A methionine on one helix of the target, a GntR family regulatory protein from Micromonosporaceae, is surrounded by side chains from the starting nanobody's CDR1, CDR3 and framework. With a second methionine and a leucine, it forms a greasy patch bordered by arginines and glutamines. All structures and binding outcomes here come from a prediction model, and none is measured.

Target sequence: MPVKPKWEQLVDHLRSQIESGELSPGDQLPSTAQLREQHNVSTTVVRRAILMLQMQGIVQGVHGLGVFVADRDEAAGS

Starting nanobody: QVQLQESGGGLVQAGGSLRLSCAASEHPGSDDVMGWFRQAPGKEREFVAAIYGSGTGAYYADSVKGRFTISRDNAKRTQYLQMSSLKPEDTAVYYCAALLPGDDSDYDDAMEYWGQGTQVTVSS

A model of the two together, with the target as the first chain:
């Protein structure tokens, strides 16, 4: 069984989904309620994980709409 | 409104070390995320390192893992980026950043704060 904190486990899981293409740039992440239920974790755990993904630039928040997979590799249209 | 101020940048020889500091005007909470980004001329701003406000968990970009260490001094409202084994490719403006959680559902209301940046130049 994993011994990592739950928020670290959730960060790693979501990163894996994004790296594998299961979640693609521009896709919206599940809501806080959905992540709580899907992973059997608290709201605090979900918020910690998402905030860390946001800091890393892997996801981005759009105020009032949700959290989306970032398009970092496609930002340079030059 | 949180203000962040970086310091400690400068010119250093390749292989050298430098420590950046970021002081916050207000106390970031334990659930906040603090971090560093950098931007070299002609490139996009890129993630360098992050740490939770609680002092748990640190994440690093692959390009700096093993060479840089992020840490916090909660009593001083200051975070540090210890840079070692510096390379010319580390030359950039380094920005301190903070993300504070909001209270709204759907975690789409994080508040984002940035410093003005500090120049790090690594000579070959």
């Amino acid at each position: 069984m994993p011994v990592k904190p739950k928020w670290e486990q959730l960060v790693d899981h979501l990163r894996s989904q994004i790296e594998s293409g299961e979640l693609s740039p521009g896709d919206q992440l599940p809501s806080t309620a959905q992540l709580r239920e899907q992973h059997n974790v608290s709201t605090t755990v979900v918020r910690r994980a998402i905030l860390m993904l946001q800091m890393q630039g892997i996801v981005q928040g759009v105020h009032g709409l949700g959290v989306f997979v970032a398009d970092r590799d496609e930002a340079a249209g030059s | 409104q949180v203000q962040l101020q970086e310091s400690g940048g400068g010119l250093v020889q390749a292989g050298g070390s430098l420590r950046l500091s970021c002081a916050a005007s207000e106390h970031p909470g334990s659930d906040d995320v603090m971090g560093w980004f950098r931007q070299a001329p002609g490139k996009e701003r890129e993630f360098v390192a992050a740490i939770y406000g609680s002092g748990t968990g640190a994440y690093y970009a692959d390009s700096v893992k093993g060479r840089f260490t992020i840490s916090r001094d909660n009593a001083k409202r200051t975070q540090y980026l210890q840079m070692s084994s510096l390379k010319p490719e580390d030359t950039a403006v380094y920005y301190c950043a903070a993300l504070l959680p909001g209270d709204d559902s759907d975690y789409d209301d994080a508040m984002e704060y940035w410093g003005q940046g500090t120049q790090v130049t690594v000579s070959s």

Numbering runs sequentially along each chain, with no antibody scheme, so the target's patch is L51, M52 and the surrounded M55. Each mutant is built on the current lead, the best design so far, and compared with it.

We begin with L99V in CDR3, where the leucine rests against target L51, Q54 and M55. Here's my read on the prediction: probably no real difference in affinity, so the starting design stays. Valine keeps Q54 and M55 but no longer reaches L51, and binder D31 loses its salt bridge to target R48. A shorter hydrophobic side chain seems adequate here.

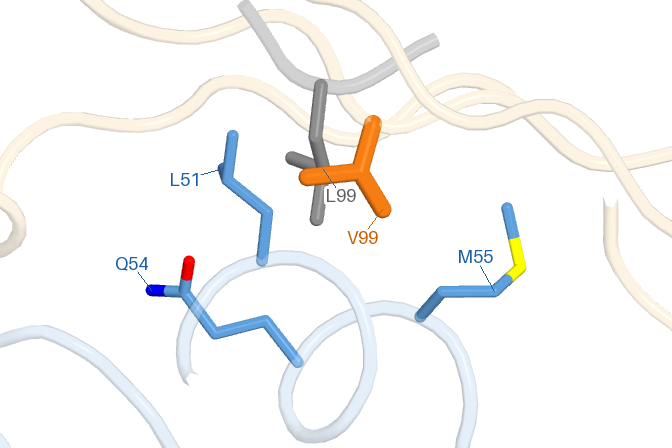
L99V beside target L51, Q54 and M55, with the old side chain gray, the new one orange and target residues blue. Here and below, any dashes link polar atoms that lie close in one sampled model; only those that persist from model to model count as bonds in the text.

A50L enlarges a CDR2 alanine that sits against target M52. Per the model, binding moves sharply downward from the current lead, and the edit is dropped. The mutant has no reliable placement on the target, so there are no new contacts to inspect. Leucine may simply need more room than the alanine's niche offers.

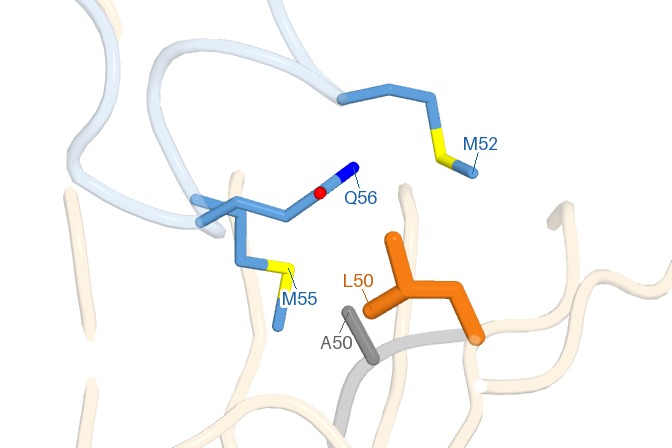
A50L with target M52, M55 and Q56.

Y52R replaces a CDR2 tyrosine that lies against target W7, R48 and M52 and hydrogen-bonds to the R48 backbone. In the prediction, this seems to strongly disfavor complex formation, so tyrosine stays. No convincing bound arrangement emerges. Plausibly, losing the ring removes useful packing while the added positive charge repels target R48.

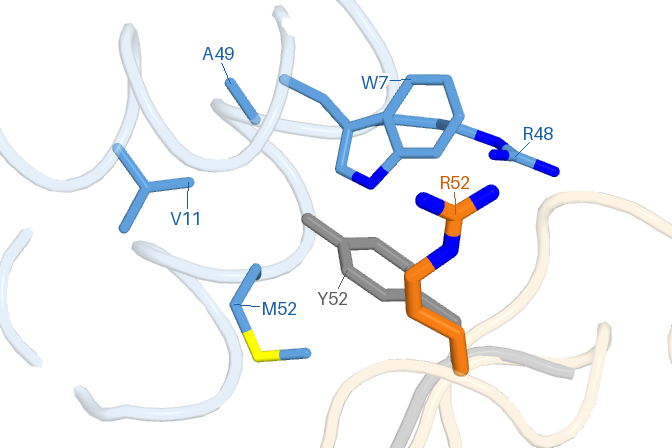
Y52R laid onto the earlier design's pose, near target W7, R48 and M52.

G35R+D108E edits two loops. Binder G35 in CDR1 only grazes target M55, while D108 in CDR3 meets target H63 and G66 and hydrogen-bonds to the backbone of G64, L65 and G66. The likely effect is that predicted binding gets much weaker, and neither edit is kept. The complex is too uncertain to interpret. An arginine crowded beside the greasy patch is a reasonable suspect, but this mutant cannot separate the two edits.

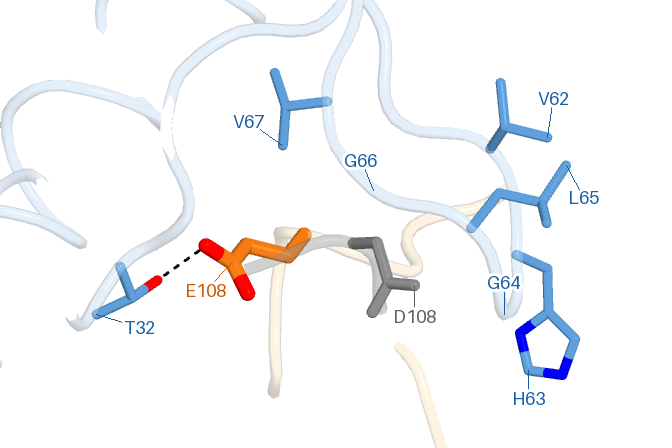
D108E beside the target stretch from V62 to V67.

I51L swaps isomers at a CDR2 position that just brushes target M52. My read is that predicted affinity is probably no different, and isoleucine stays. Leucine makes the same marginal contact, which suggests that this side chain has little to do with the interface.

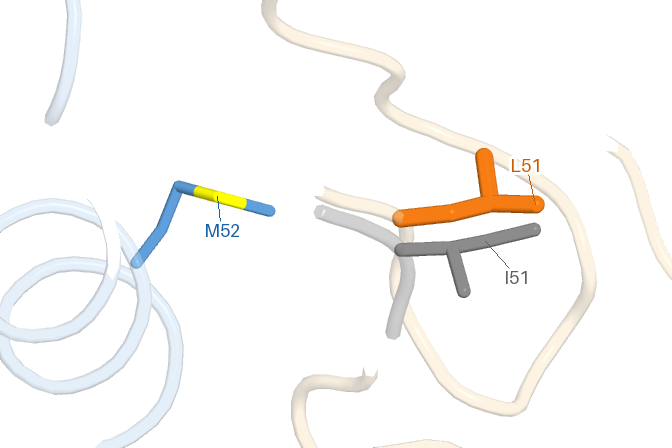
I51L with target M52.

S54K+Y107N changes a CDR2 serine at the fringe of target R48 and a CDR3 tyrosine that leans on target T32. Modelled binding moves steeply downward, so the pair is discarded. The model cannot place this mutant with confidence. Lysine could repel target R48, and asparagine could fail to fill the space left by the ring; either or both might be responsible.

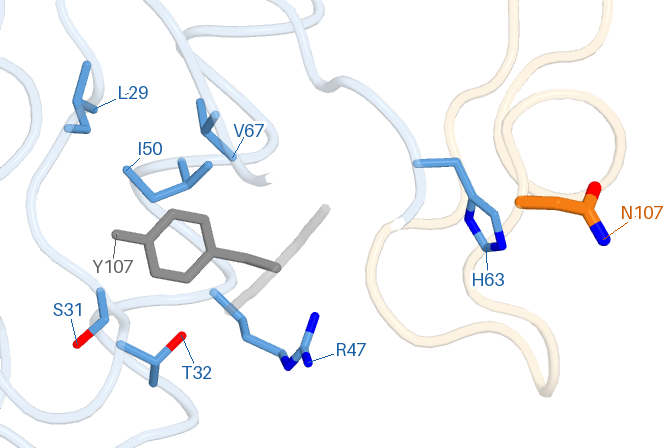
Y107N laid onto the earlier design's pose, near target T32, R47, I50 and V67.

A50M puts a long, flexible side chain where the binder's alanine meets target M52. Predicted binding deteriorates badly versus the current lead, and alanine stays. Again there is no trustworthy bound structure. Since branched leucine and pliable methionine both fail despite being hydrophobic, size is the likeliest problem.

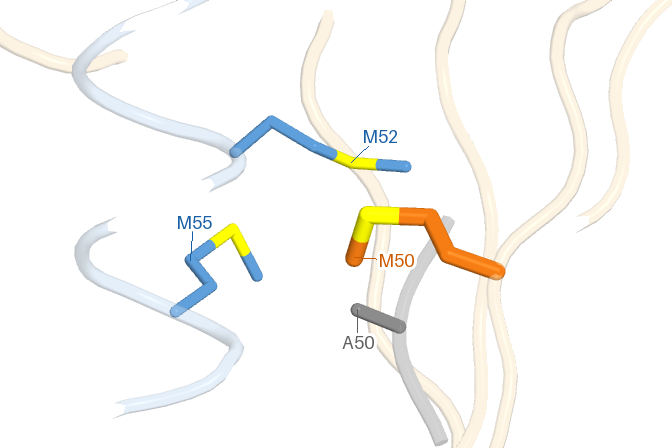
A50M with target M52 and M55.

D104G removes a CDR3 aspartate that has no consistent contact with the target. The predicted outcome is a gain of affinity, and this mutant becomes the current lead. Glycine makes no lasting contact either, but the backbone of binder Y107 gains a hydrogen bond to target Q54. The benefit may be indirect, since glycine allows backbone angles that could help the loop settle.

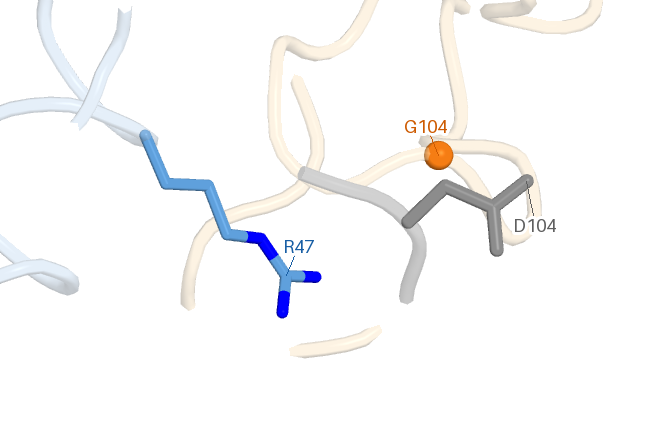
D104G with target R47.

L99W brings a large double ring to the binder position that touches target L51, Q54 and M55. In the model, it seems to heavily disfavor complex formation, so the lead keeps its leucine. No dependable pose is found. With valine tolerated and tryptophan rejected, this spot probably has an upper limit on bulk.

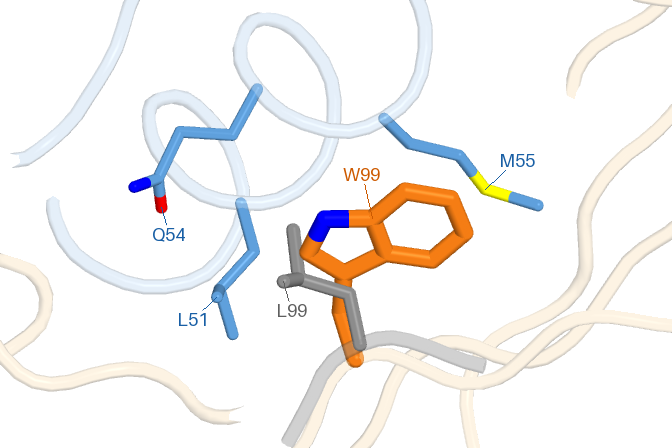
L99W with target L51, Q54 and M55.

E112R reverses the charge of a CDR3 glutamate that has no regular partner on the target. The expected effect is that binding gets stronger, and E112R joins D104G in the current lead. Arginine lies against target M55 and hydrogen-bonds to the backbone of Q54 and M55. It probably suits this helix end because it can donate hydrogen bonds to exposed carbonyls, which glutamate cannot.

The surroundings shift too. Binder F37 reaches target Q56, and binder Y59 touches target E8 and hydrogen-bonds to D12. Meanwhile, binder D31 lets go of target R48, and binder Y107 of target I50.

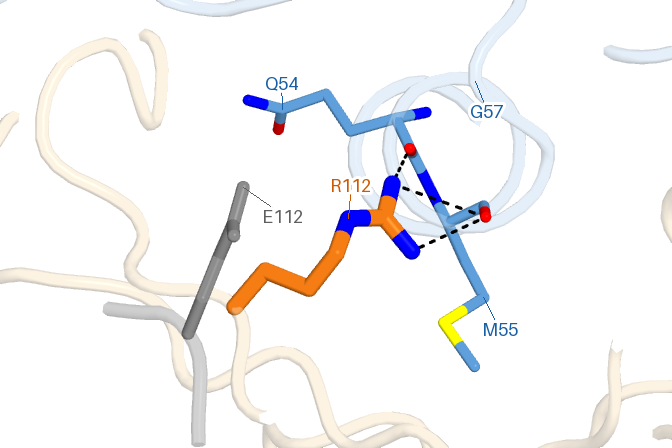
E112R with target Q54, M55 and G57.

A110G trims a CDR3 alanine that skims target L51 and Q54. I read the prediction as no real change in affinity, so the lead stands. Glycine falls out of steady contact. Binder D62 gains a salt bridge to target R15, binder Y107 trades contacts with target L51 and Q54 for H63 and V67, and binder S105 loses a hydrogen bond to target R47. These changes may roughly cancel.

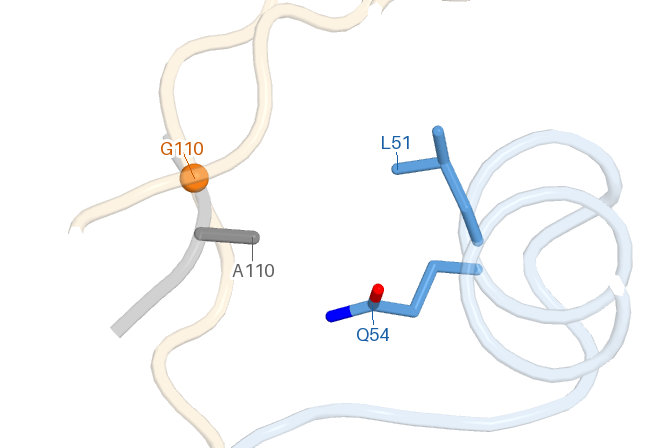
A110G with target L51 and Q54.

Y52F+P101V takes the hydroxyl off the binder ring that touches target W7, R48 and M52, and replaces a CDR3 proline resting on target L51. Per the model, binding moves upward, and both edits enter the current lead. Phenylalanine keeps the ring's packing without the hydrogen bond to the R48 backbone, and valine still meets L51.

Binder D31 now forms salt bridges with target R47 and R48, and binder Y107 hydrogen-bonds to target T32, while binder D108 parts from target H63. A small resettling of the loops could explain the gain, but neither edit can take sole credit.

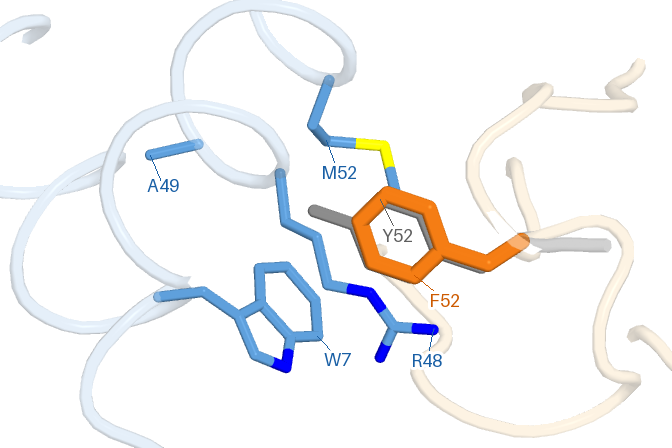
Y52F with target W7, R48 and M52.

F52Y+R112E restores two starting residues, replacing the phenylalanine against target W7, R48 and M52 and the arginine holding target Q54 and M55. Computed binding deteriorates versus the current lead, which stays as it is. Tyrosine regains its hydrogen bond to the target backbone, while glutamate finds no stable partner. Given what E112R achieves alone, losing the arginine probably accounts for at least part of the drop.

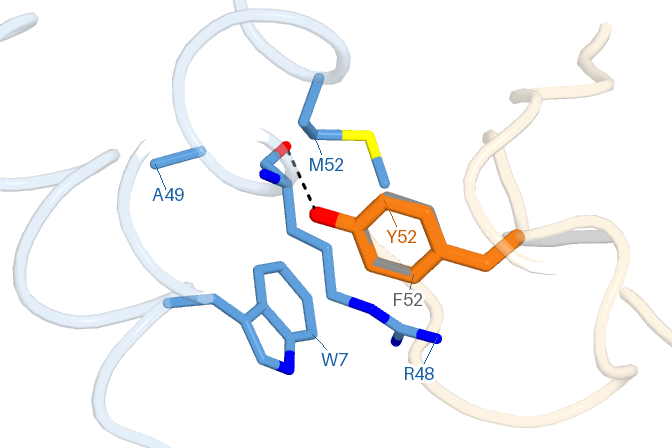
F52Y with target W7, R48 and M52.

D108F replaces the CDR3 aspartate that now lies along target G61, V62 and G66 and hydrogen-bonds to the G64 backbone. The prediction is essentially no change in affinity, and aspartate stays. The ring keeps that packing and adds target H63, while the backbone of binder G102 gains a hydrogen bond to target R47. These additions may offset the lost bond to target G64.

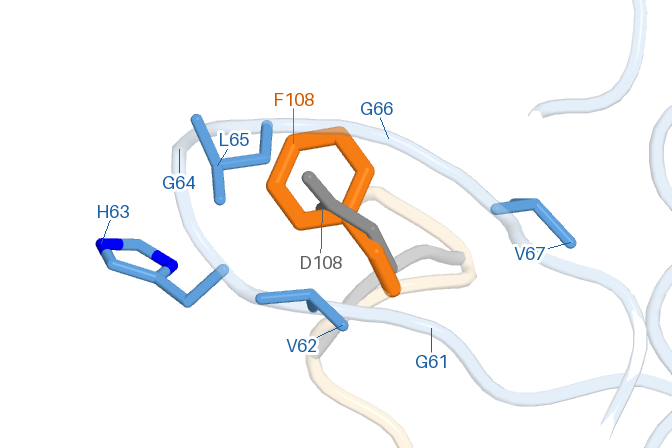
D108F beside the target stretch from G61 to V67.

D103S neutralizes a CDR3 aspartate with no persistent target contact. It seems to leave modelled complex formation unaffected and is not carried forward. Serine does not engage the target either, so merely removing negative charge from this loop is apparently not enough to help.

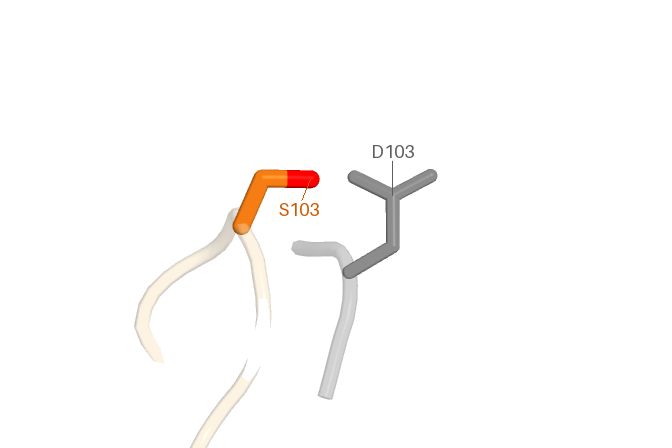
D103S, with no target residue close enough to be drawn.

D106G removes another CDR3 aspartate, this one in glancing contact with target R47. Binding is expected to get neither stronger nor weaker, and the lead is unchanged. Glycine stays at the edge of R47. The earlier benefit of glycine at binder position 104 therefore looks specific to that point in the loop.

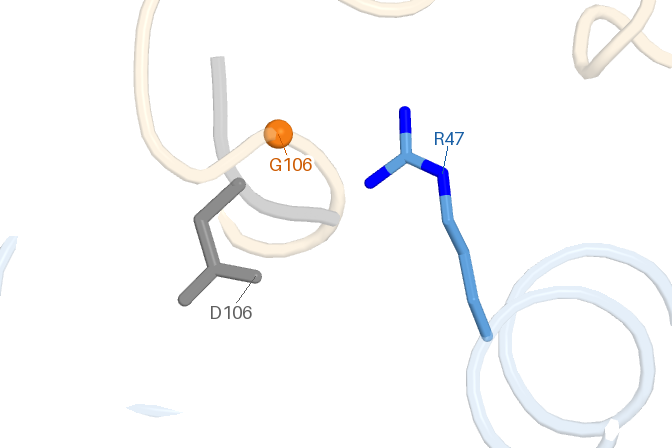
D106G with target R47.

A110T puts a larger, hydroxyl-bearing side chain where the binder's alanine lightly touches target L51 and Q54. My read on the computed result is probably no real difference, so alanine stays. Threonine hydrogen-bonds to Q54, and binder D108 regains target H63. However, binder A97 loses target M55 and binder D109 loses its hydrogen bond to H63, which may leave no net benefit.

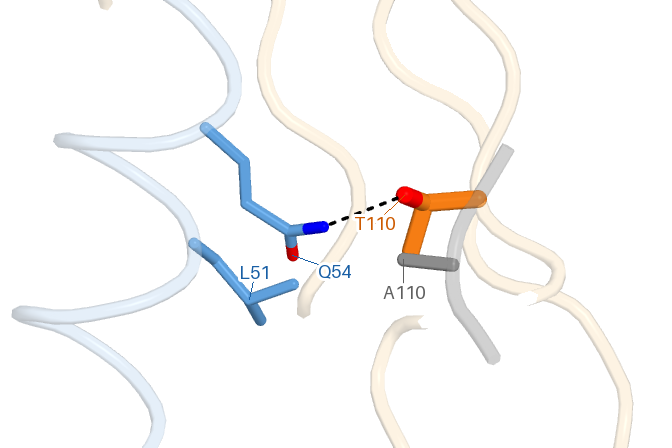
A110T with target L51 and Q54.

D108L puts an aliphatic side chain in place of the aspartate beside target G61, V62, G64 and G66. Per the model, binding moves neither up nor down, and the edit is not kept. Leucine touches target V62, H63 and G66, while binder E44 gains a salt bridge to target R72 and binder Y59 reaches target R15. As with phenylalanine, the aspartate's hydrogen bond appears replaceable.

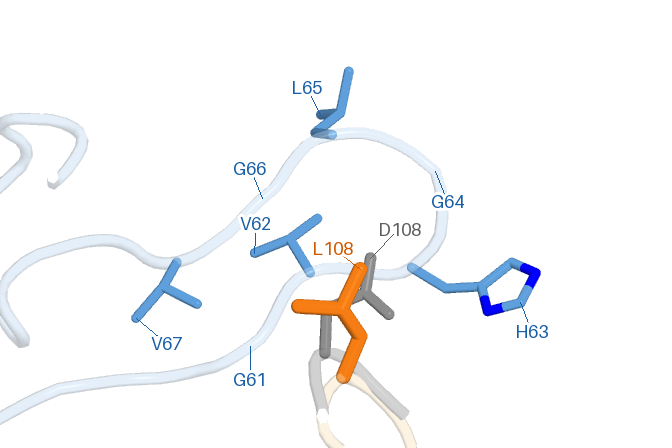
D108L beside the target stretch from G61 to V67.

V33Y enlarges a CDR1 valine that sits on the heart of the patch, target L51, M52 and M55. In the prediction, this seems to disfavor complex formation, so valine stays. Tyrosine keeps those contacts and hydrogen-bonds to the target R48 backbone, while binder D31 and A50 gain contact with target R47 and M55, respectively.

On the other side, binder D31 loses its salt bridge to target R48, binder F52 comes off target M52, and binder A97 comes off target M55. The larger ring probably displaces its neighbors at a cost its new bond cannot repay.

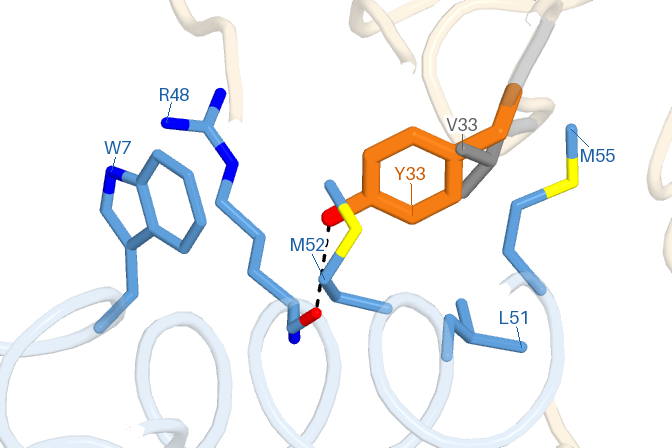
V33Y with target R48, L51, M52 and M55.

The best design overall is Y52F+P101V+D104G+E112R. It is predicted to bind far better than the starting nanobody, and its interface is modelled with confidence.

Final sequence: QVQLQESGGGLVQAGGSLRLSCAASEHPGSDDVMGWFRQAPGKEREFVAAIFGSGTGAYYADSVKGRFTISRDNAKRTQYLQMSSLKPEDTAVYYCAALLVGDGSDYDDAMRYWGQGTQVTVSS

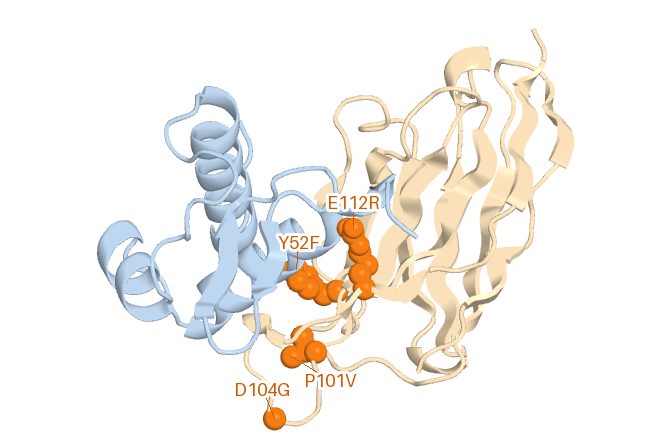
The whole final complex, with the target pale blue, the binder pale orange and the side chains that differ from the start as orange spheres.

For this target, the predictions favor a close-fitting hydrophobic cover over L51, M52 and M55. On the binder, that means alanine at 50, modest aliphatic side chains at 33, 99 and 101, and an aromatic ring at 52 against target W7, R48 and M52. Framework F37 and F47, with Y59 and Y107, extend the contact surface, though none is tested alone.

Around that core, they favor arginine at binder position 112, where it reaches the backbone of target Q54 and M55, and glycine at 104, probably for loop shape. Binder position 108 accepts aspartate, phenylalanine or leucine, and the edits tried at 51, 103, 106 and 110 make little difference. What the predictions warn against is extra bulk at binder positions 33, 50 and 99, arginine in place of the ring at 52, and the pairs G35R+D108E and S54K+Y107N.